# Designing a minibinder against bacterial inositol monophosphatase

Target, bacterial inositol monophosphatase: MQLSADDLSYLSQCAIRAATEAGALIASRSTESVAVEHKAGGDTLASQVVTEVDLLSDAAIIKMLKPTCDRYQLAMLTEESIDDSARLKQDHFWCVDPLDGTLSFIESLPGYAVSIALVSRAGEPLIGVVYDPVTATLYSAVKGQGVERNGEPWCHVPSGDTPLLTLISDRTLESRSDFPQLLQRIETMATQLGFSGVTTLHNGGAVMSACWGLEHGPGCYFKLPKTEPGGGSLWDFAATAALFNEMGAVASDFYGQPLELNRAESTFMNHRGVIFATEQRVATELMSQLQPFFSNYTPEIS

Starting binder: MIKISKDYFKDLKGKDEKDERKFFDRLFPLIPEYMKILGVEDMKDPKELEEFNQRLHKLIDKYIRAWNGELDDDDN

Structure prediction before any mutation:
Amino acid sequence: MQLSADDLSYLSQCAIRAATEAGALIASRSTESVAVEHKAGGDTLASQVVTEVDLLSDAAIIKMLKPTCDRYQLAMLTEESIDDSARLKQDHFWCVDPLDGTLSFIESLPGYAVSIALVSRAGEPLIGVVYDPVTATLYSAVKGQGVERNGEPWCHVPSGDTPLLTLISDRTLESRSDFPQLLQRIETMATQLGFSGVTTLHNGGAVMSACWGLEHGPGCYFKLPKTEPGGGSLWDFAATAALFNEMGAVASDFYGQPLELNRAESTFMNHRGVIFATEQRVATELMSQLQPFFSNYTPEIS
Amino acid sequence: MIKISKDYFKDLKGKDEKDERKFFDRLFPLIPEYMKILGVEDMKDPKELEEFNQRLHKLIDKYIRAWNGELDDDDN
């Protein structure tokens, strides 16, 4: 089934309503007492609260979007649902993370969000909607129709003469034993590209980390390729891939190809990694400079 | 028909009566809220009800893992 520009516009409004309703539900569940108990070592309550919010957010989004699935023959994939492979059979599917950034939510830090994307069977993101309930910021993109931030057209604005490169550094990257060497490599790369240095932002889930790359650009966020399952899933990247594509920024794997947002073999994106960068020259250097840090890296012998 | 087997709770940690009470005191209100949001009372299609049953079992499994401290990070 082909979707017209009017179909995509209507579907994006459905996704916006779903994301904002789920976001209101998330916001109404205060995390202050959860954050205090978590710091005191009370992980059971924090895990239960975030799980309850996850599940209720998922239910709200499913309820709102289900009529569109019947009308437009869409599959539905959410982090909280069973992957029944309908996404491999239908021409399009909703790809949903009802609450990305659970540690940020538990700690009452910015960096959690609702993510809703419409993706083709070929893995092309056609709609991306992100709602940040902390700042009440709504991001939306529709293929061929641009990007909006809180309902206003959102365009990349060139930075000053010698800006810092913003690296969005997530908890997984920072936990690596070789993180200091990796960071030094990025600092060297940034200087060689003409940036005045690197500044870092922290504590975001995958969805807001990509959005912060746009908000605080020039910026980048990435997940290195690895052989073990993990490294984020389809629903962590699909909506922000739509945002980056419509912004004229870069969303790619570490081999210069578009993200495979409808993998048959897994919902994980680990096999080729993920790059979000505001500029192609930054993405290109990440691809060439960070290969020694891939888990499947084998130095070439000539 | 919605049916919840005791077998789903076999892996629950801290199985004394006090811990079980705390677990169920949080779980039991969650299920009706989840059903209300999904509009289960309006579901007439047997396929739709089967899909709901699968979601409910996944909900219970995830909630047990949360109680046990076994949930992973979002971006693992």
């Amino acid at each position: 089934m082909q979707l017209s520009a009017d179909d995509l516009s209507y579907l994006s409004q459905c996704a916006i309503r779903a994301a904002t309703e789920a976001g209101a539900l998330i916001a109404s569940r205060s995390t202050e007492s959860v954050a205090v108990e978590h710091k005191a070592g009370g992980d059971t309550l924090a895990s239960q609260v975030v799980t309850e919010v996850d599940l209720l957010s998922d239910a709200a989004i499913i309820k709102m979007l289900k009529p569109t699935c019947d009308r437009y023959q869409l599959a539905m994939l959410t982090e909280e649902s069973i992957d029944d492979s309908a996404r491999l059979k239908q021409d399009h599917f909703w790809c949903v993370d009802p609450l990305d950034g659970t540690l940020s939510f538990i700690e009452s830090l910015p960096g959690y969000a609702v993510s809703i994307a419409l993706v083709s069977r070929a893995g092309e993101p056609l709609i991306g909607v992100v709602y940040d309930p902390v700042t009440a910021t709504l991001y939306s993109a529709v293929k061929g129709q641009g990007v909006e931030r809180n309902g206003e057209p959102w365009c990349h604005v060139p930075s000053g003469d010698t800006p810092l490169l913003t690296l969005i550094s997530d908890r997984t990257l920072e936990s690596r034993s070789d993180f200091p060497q990796l960071l030094q490599r990025i600092e060297t790369m940034a200087t060689q590209l003409g940036f005045s240095g690197v500044t870092t932002l922290h504590n975001g889930g995958a969805v807001m980390s990509a959005c912060w790359g746009l908000e605080h650009g020039p910026g980048c966020y990435f997940k290195l390729p690895k052989t073990e399952p993990g490294g984020g899933s389809l629903w962590d990247f699909a909506a922000t891939a739509a945002l980056f594509n419509e912004m004229g920024a870069v969303a790619s794997d570490f081999y210069g190809q578009p993200l495979e947002l409808n993998r048959a073999e897994s919902t994980f994106m680990n096999h080729r990694g993920v790059i979000f960068a505001t500029e192609q020259r930054v993405a290109t250097e990440l691809m060439s400079q960070l290969q020694p840090f891939f888990s499947n890296y084998t130095p070439e012998i000539s | 028909m919605i049916k919840i087997s005791k077998d789903y709770f076999k892996d629950l940690k801290g199985k004394d009566e006090k811990d079980e009470r705390k677990f169920f005191d949080r779980l039991f209100p969650l299920i009706p809220e989840y059903m209300k949001i999904l509009g289960v009372e309006d579901m007439k299609d047997p396929k739709e009800l089967e899909e709901f049953n699968q979601r409910l079992h996944k909900l219970i499994d995830k909630y047990i893992r949360a109680w046990n401290g076994e949930l992973d990070d979002d971006d693992n």

All structures and outcomes here are computed predictions rather than measurements, and real binding may differ.

## The binder's two helices

Step 1 changes binder lysine 62 to tyrosine, in helix 2, and is predicted to diminish binding greatly. Lys62 lies against target Thr51 and Glu80 and forms salt bridges with target Asp54 and Glu80. A neutral ring cannot pair with these carboxylates as lysine does, which probably explains the loss, though the variant cannot be placed reliably enough to read its contacts. The starting design remains the incumbent, the best so far, on which the next replacement is made.

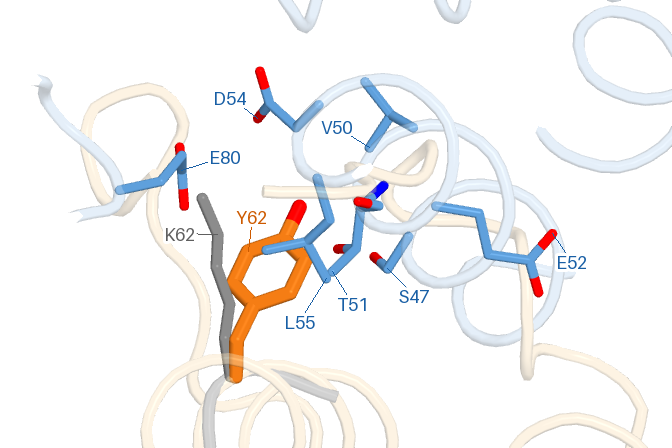
Lysine 62 (gray) to tyrosine (orange), overlaid on the earlier pose, with target residues in blue, including Thr51, Asp54 and Glu80. Each close-up shows one of several predicted models, with close polar atoms joined by dashes; the text counts only contacts that most of the models share.

Step 2 combines lysine 36 to glutamate, in helix 1, with aspartate 61 to glutamate, in helix 2. The predicted effect is positive, and both enter the incumbent. Neither position touches the target consistently, before or after, so contacts do not explain the gain, and neither replacement can be credited alone.

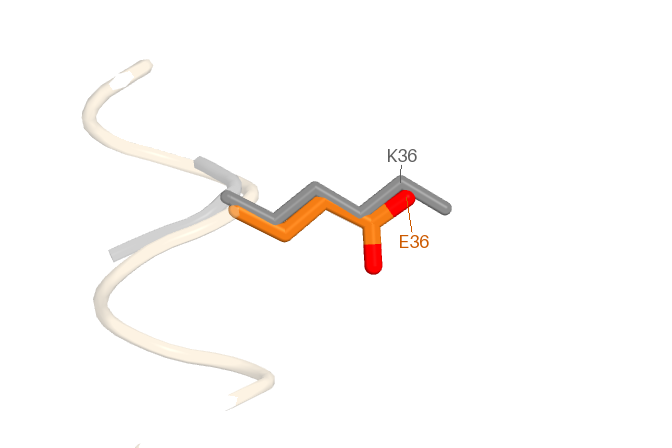
Lysine 36 to glutamate, with no target residue near enough to draw.

Step 3, tyrosine 34 to methionine in helix 1, brings a large predicted loss. The ring covers Leu55, Leu56 and Ala59 on a target helix, whereas methionine only grazes Leu56. Binder Arg26 and Ile37 also lose contacts, although binder Lys58 gains a hydrogen bond. This hydrophobic surface seems to suit a broad ring better than a thin, flexible chain.

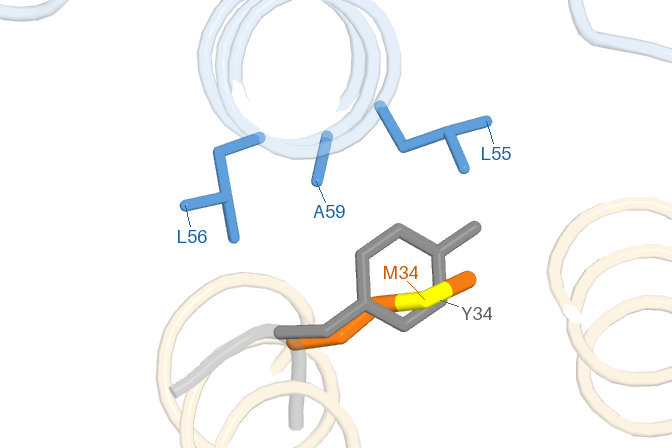
Tyrosine 34 to methionine, beside target Leu55, Leu56 and Ala59.

Step 4 pairs glutamate 33 to serine, in helix 1, with tyrosine 63 to asparagine, in helix 2, and ranks far lower. Serine gives up a salt bridge to target Arg29 and contact with target Leu56. Binder Tyr63 rests against target Gln48, Thr51 and Glu52, hydrogen bonding to the last; the shorter asparagine bonds instead to target Thr51 and Asp54, and the binder shifts. The new hydrogen bonds apparently fail to compensate, but either replacement could be responsible.

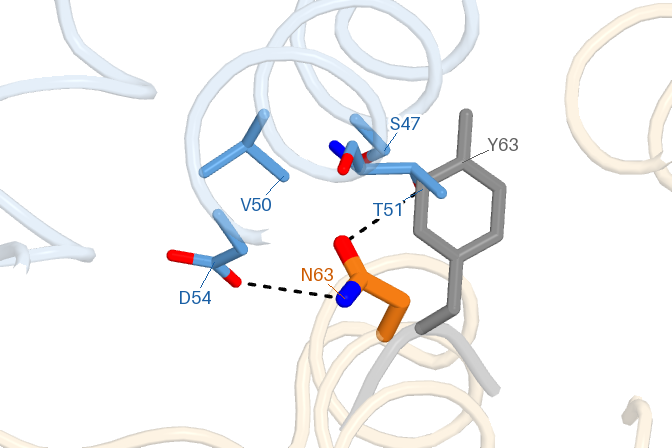
Tyrosine 63 to asparagine, with the old binder overlaid on the new pose, near target Val50, Thr51 and Asp54.

Step 5, lysine 18 to glutamate in helix 1, leaves the ranking about level and is not kept. Neither side chain engages the target, which may be why reversing the charge matters little. Binder Lys58, Lys62 and Asp73 lose some packing at no evident cost.

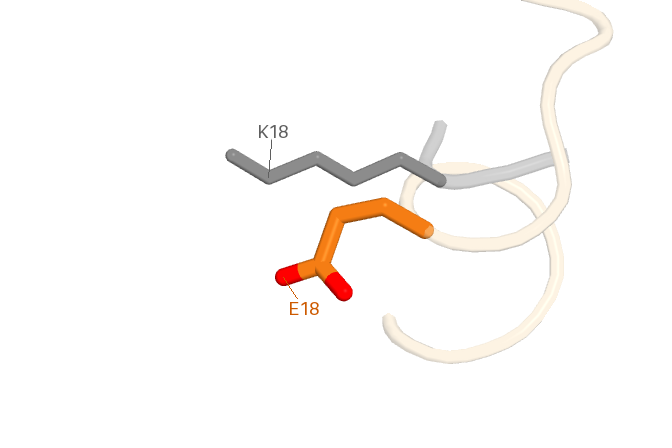
Lysine 18 to glutamate, with no target residue within drawing range.

## Helix 2 and the loops

Step 6 changes lysine 62 to arginine and, at the binder's C terminus, asparagine 76 to serine. The predicted effect is neutral, and the incumbent stands. Arginine preserves the salt bridges to target Asp54 and Glu80, while position 76 only brushes the target in either form. Set beside step 1, this suggests that positive charge is the main requirement at position 62.

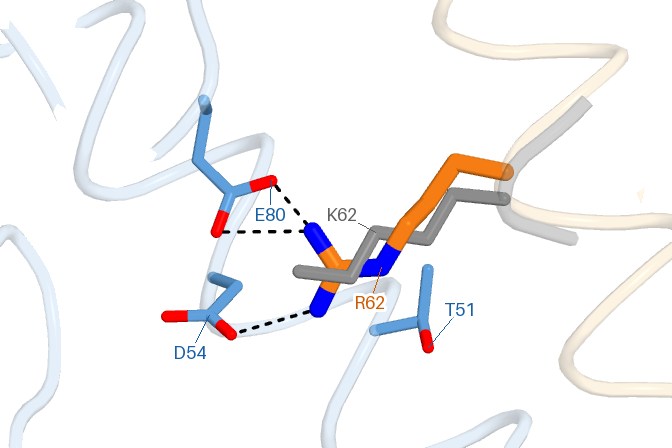
Lysine 62 to arginine, with target Thr51, Asp54 and Glu80.

In step 7, leucine 71 to valine in the loop after helix 2 ranks about the same and is set aside. Glancing contacts with target Ser47 and Thr51 give way to packing against target Ile106, and binder Lys58 gains a hydrogen bond to the backbone of target Glu79. Added contacts do not necessarily improve a prediction.

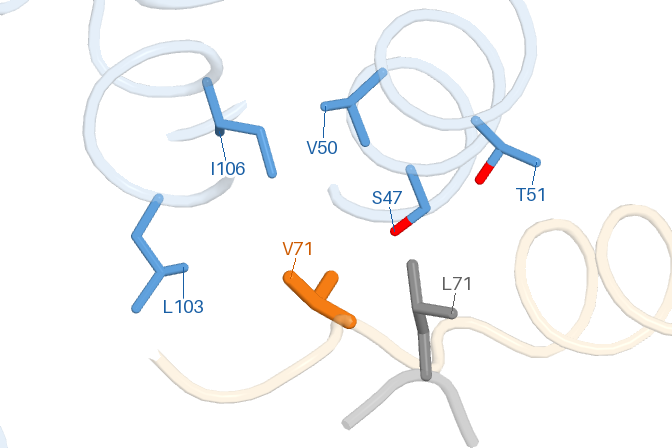
Leucine 71 to valine, near target Ser47, Thr51 and Ile106.

Step 8, glycine 14 to leucine in the loop before helix 1, is predicted to boost binding and joins the incumbent. Neither residue has a lasting contact with the target. Leucine allows fewer backbone conformations than glycine and might steady the loop, but that is conjecture.

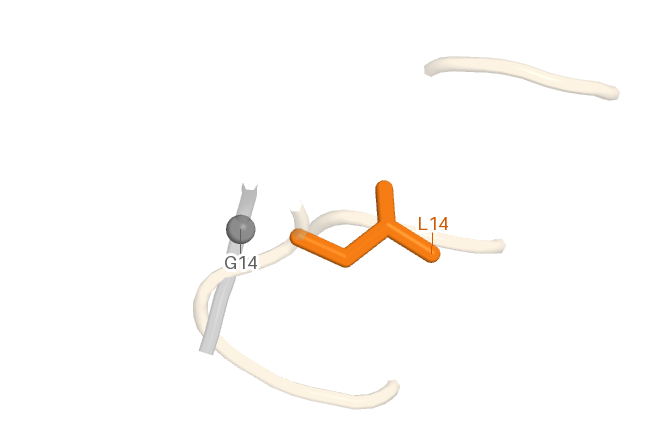
Glycine 14 to leucine, with no target residue close enough to show.

## Along helix 1

Step 9 changes lysine 22 to leucine, and the predicted effect is strongly negative. Neither side chain holds on to the target. On the other helix, binder Lys58 loses its packing against target Glu80 and its hydrogen bond to that residue's backbone, but the contacts at position 22 offer no explanation.

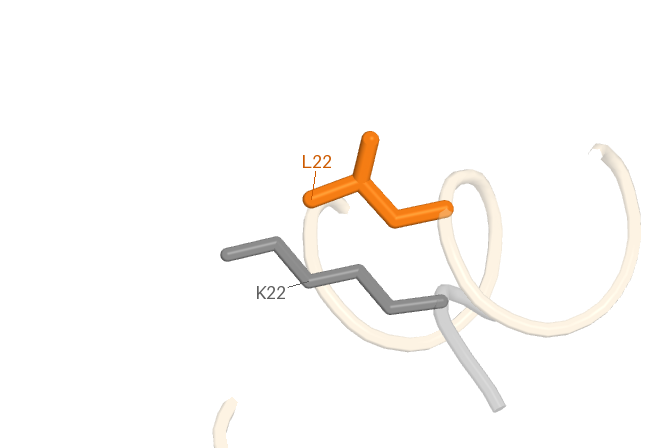
Lysine 22 to leucine, with no target residue near enough to draw.

Step 10, arginine 26 to histidine, ranks far lower. Arginine lies along target Leu45 and forms a salt bridge with target Glu52. Histidine, shorter and mostly uncharged, meets target Gln48 instead and hydrogen bonds to its backbone. The binder shifts, gaining some contacts but losing others, including the salt bridge from its Glu33 to target Arg29. Arginine's reach and charge plausibly help hold helix 1 in register.

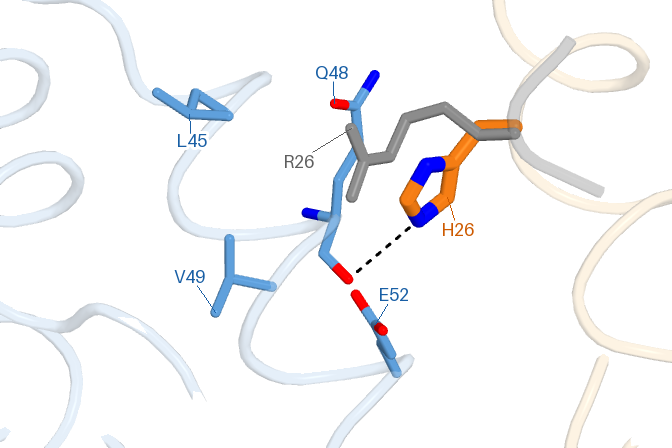
Arginine 26 to histidine, among target Leu45, Gln48, Val49 and Glu52.

Step 11, isoleucine 37 to valine, produces no appreciable predicted change, so isoleucine stays. Valine, one carbon smaller, still meets target Ala59 and Ala60 but no longer reaches target Leu56. A branched hydrophobic side chain over the alanines appears sufficient.

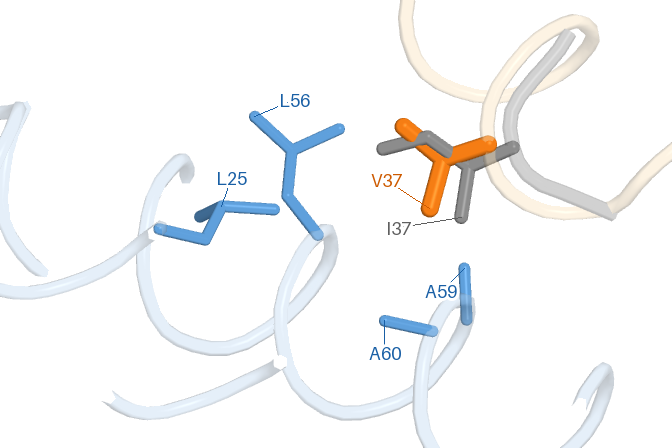
Isoleucine 37 to valine, facing target Leu25, Leu56, Ala59 and Ala60.

Step 12, proline 32 to arginine, yields a predicted gain and is carried forward. Neither residue makes a persistent target contact. Elsewhere, binder Trp67 parts from target Thr44, and binder Asp74 no longer sits close to the like-charged target Glu79. Reduced repulsion could contribute, as could giving the helix the backbone NH that proline lacks; neither cause is established.

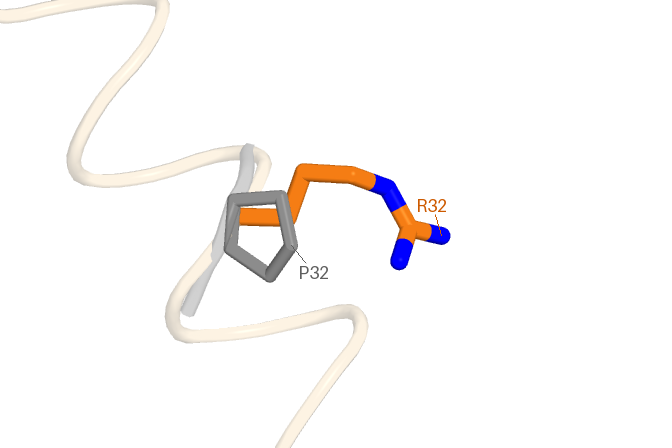
Proline 32 to arginine, with no target residue within drawing range.

Step 13 repeats lysine 22 to leucine, now with binder Arg32 present, and ranks about level with the incumbent. The leucine just skims target Leu45 and is not retained. That faint contact hardly accounts for the contrast with step 9, which suggests that a replacement's predicted effect can depend on the surrounding sequence.

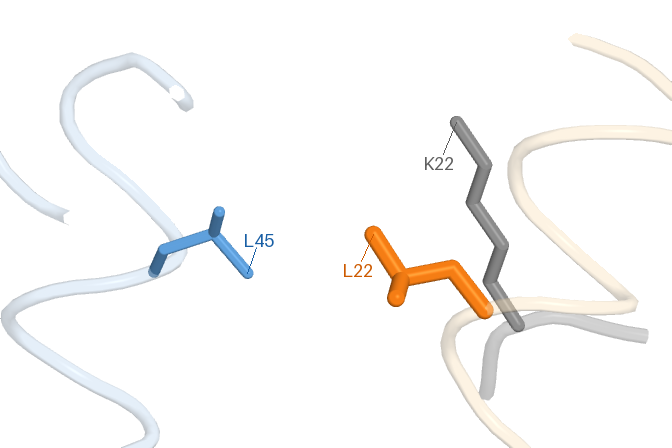
Lysine 22 to leucine, near target Leu45.

## From the helices to the C-terminal tail

Step 14, leucine 59 to phenylalanine in helix 2, is predicted to diminish binding. Leucine sits against target Leu55, and the ring reaches target Thr51 as well. Binder Leu30, Tyr63 and Ala66 gain packing, but binder Ile37 leaves target Leu56, and target Glu80 loses its hydrogen bond from binder Lys58 and its packing with binder Lys62. The extra bulk may disturb how the helices seat.

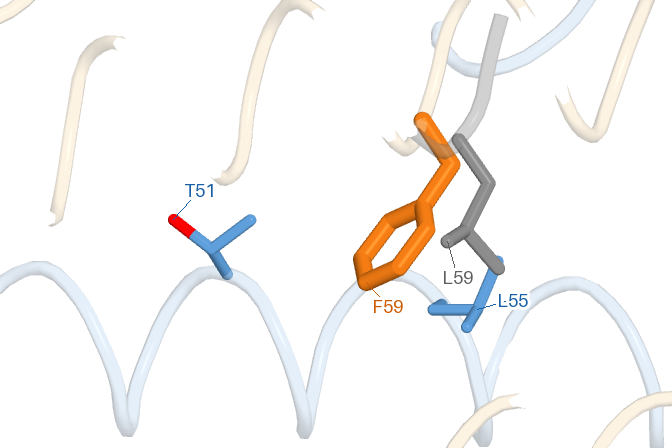
Leucine 59 to phenylalanine, beside target Thr51 and Leu55.

Step 15 returns to lysine 18 to glutamate, and the predicted effect is again neutral. This helix 1 position still has no stable contact with the target under either charge, and lysine remains.

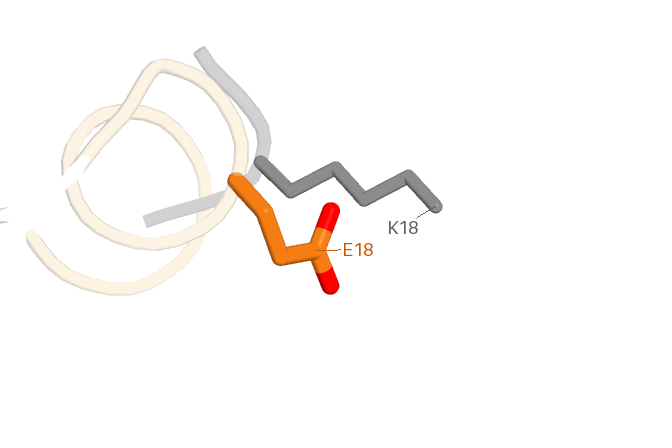
Lysine 18 to glutamate, with no target residue close enough to show.

Step 16, aspartate 75 to glutamine in the tail, gives neither a predicted gain nor a loss and is not adopted. Aspartate hydrogen bonds to target Thr172 but lies near the negative target Asp170. Glutamine removes that repulsion, touches target Gly205 and hydrogen bonds to the backbone of target Gly204, while its own backbone bonds to target Thr172 and Lys223. The tail may be too mobile for these contacts to count for much.

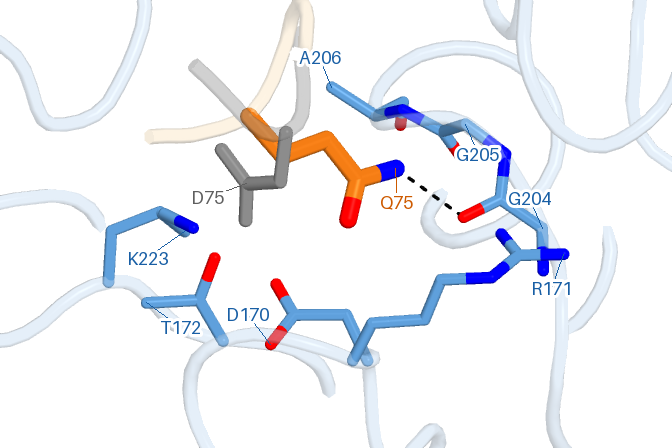
Aspartate 75 to glutamine, near target Asp170, Thr172, Gly204, Gly205 and Lys223.

In step 17, asparagine 76 to aspartate ranks about the same, leaving the incumbent unchanged. Light contacts become a salt bridge to target Lys226 and a hydrogen bond to the backbone of target Gly231, while binder Glu51 loses its salt bridge to target Lys66. These changes may offset each other, or the terminus may simply contribute little.

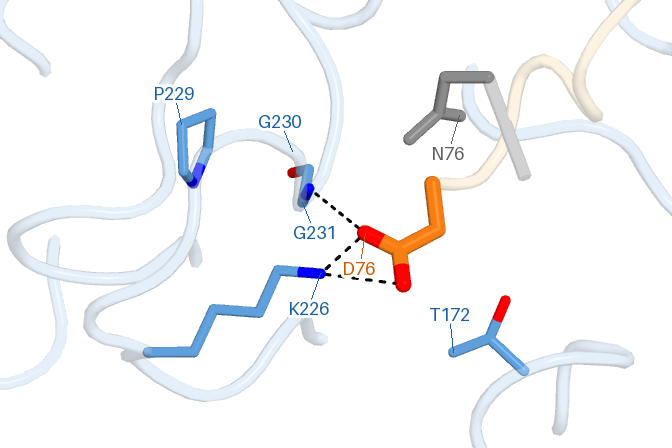
Asparagine 76 to aspartate, with the old binder overlaid on the new pose, near target Lys226 and Gly231.

## The whole interface

The best design overall is the incumbent from step 12: MIKISKDYFKDLKLKDEKDERKFFDRLFPLIREYMEILGVEDMKDPKELEEFNQRLHKLIEKYIRAWNGELDDDDN

It carries glycine 14 to leucine, proline 32 to arginine, lysine 36 to glutamate and aspartate 61 to glutamate. It ranks far higher than the start, and its interface is predicted with confidence, yet none of these replacements makes a steady contact with the target.

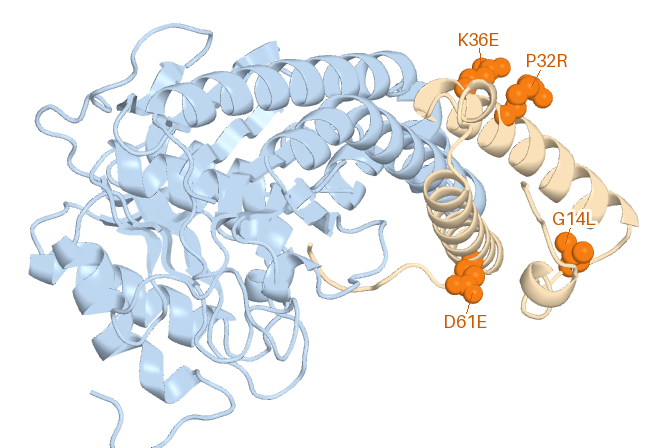
The final complex, with the target pale blue, the binder pale orange and side chains that differ from the start as orange spheres.

The predictions favor a binder that covers the target's hydrophobic helix surface around Leu55, Leu56 and Ala59. On the binder, that means a broad ring such as Tyr34, isoleucine or valine at 37, and leucine rather than phenylalanine at 59, with the untested Leu30 and Leu38 alongside.

Around this patch they favor complementary charges: binder Arg26 for target Glu52, and lysine or arginine at binder position 62 for target Asp54 and Glu80. Binder Glu33, facing target Arg29, and binder Tyr63, facing target Glu52, are also worth preserving, although they are tested only together.

The replacements to avoid are those that remove these salt bridges, thin the side chain at 34 or enlarge the one at 59. Extra tail contacts bring no clear predicted benefit; the predicted gains come from keeping the contact residues and adjusting positions away from the target.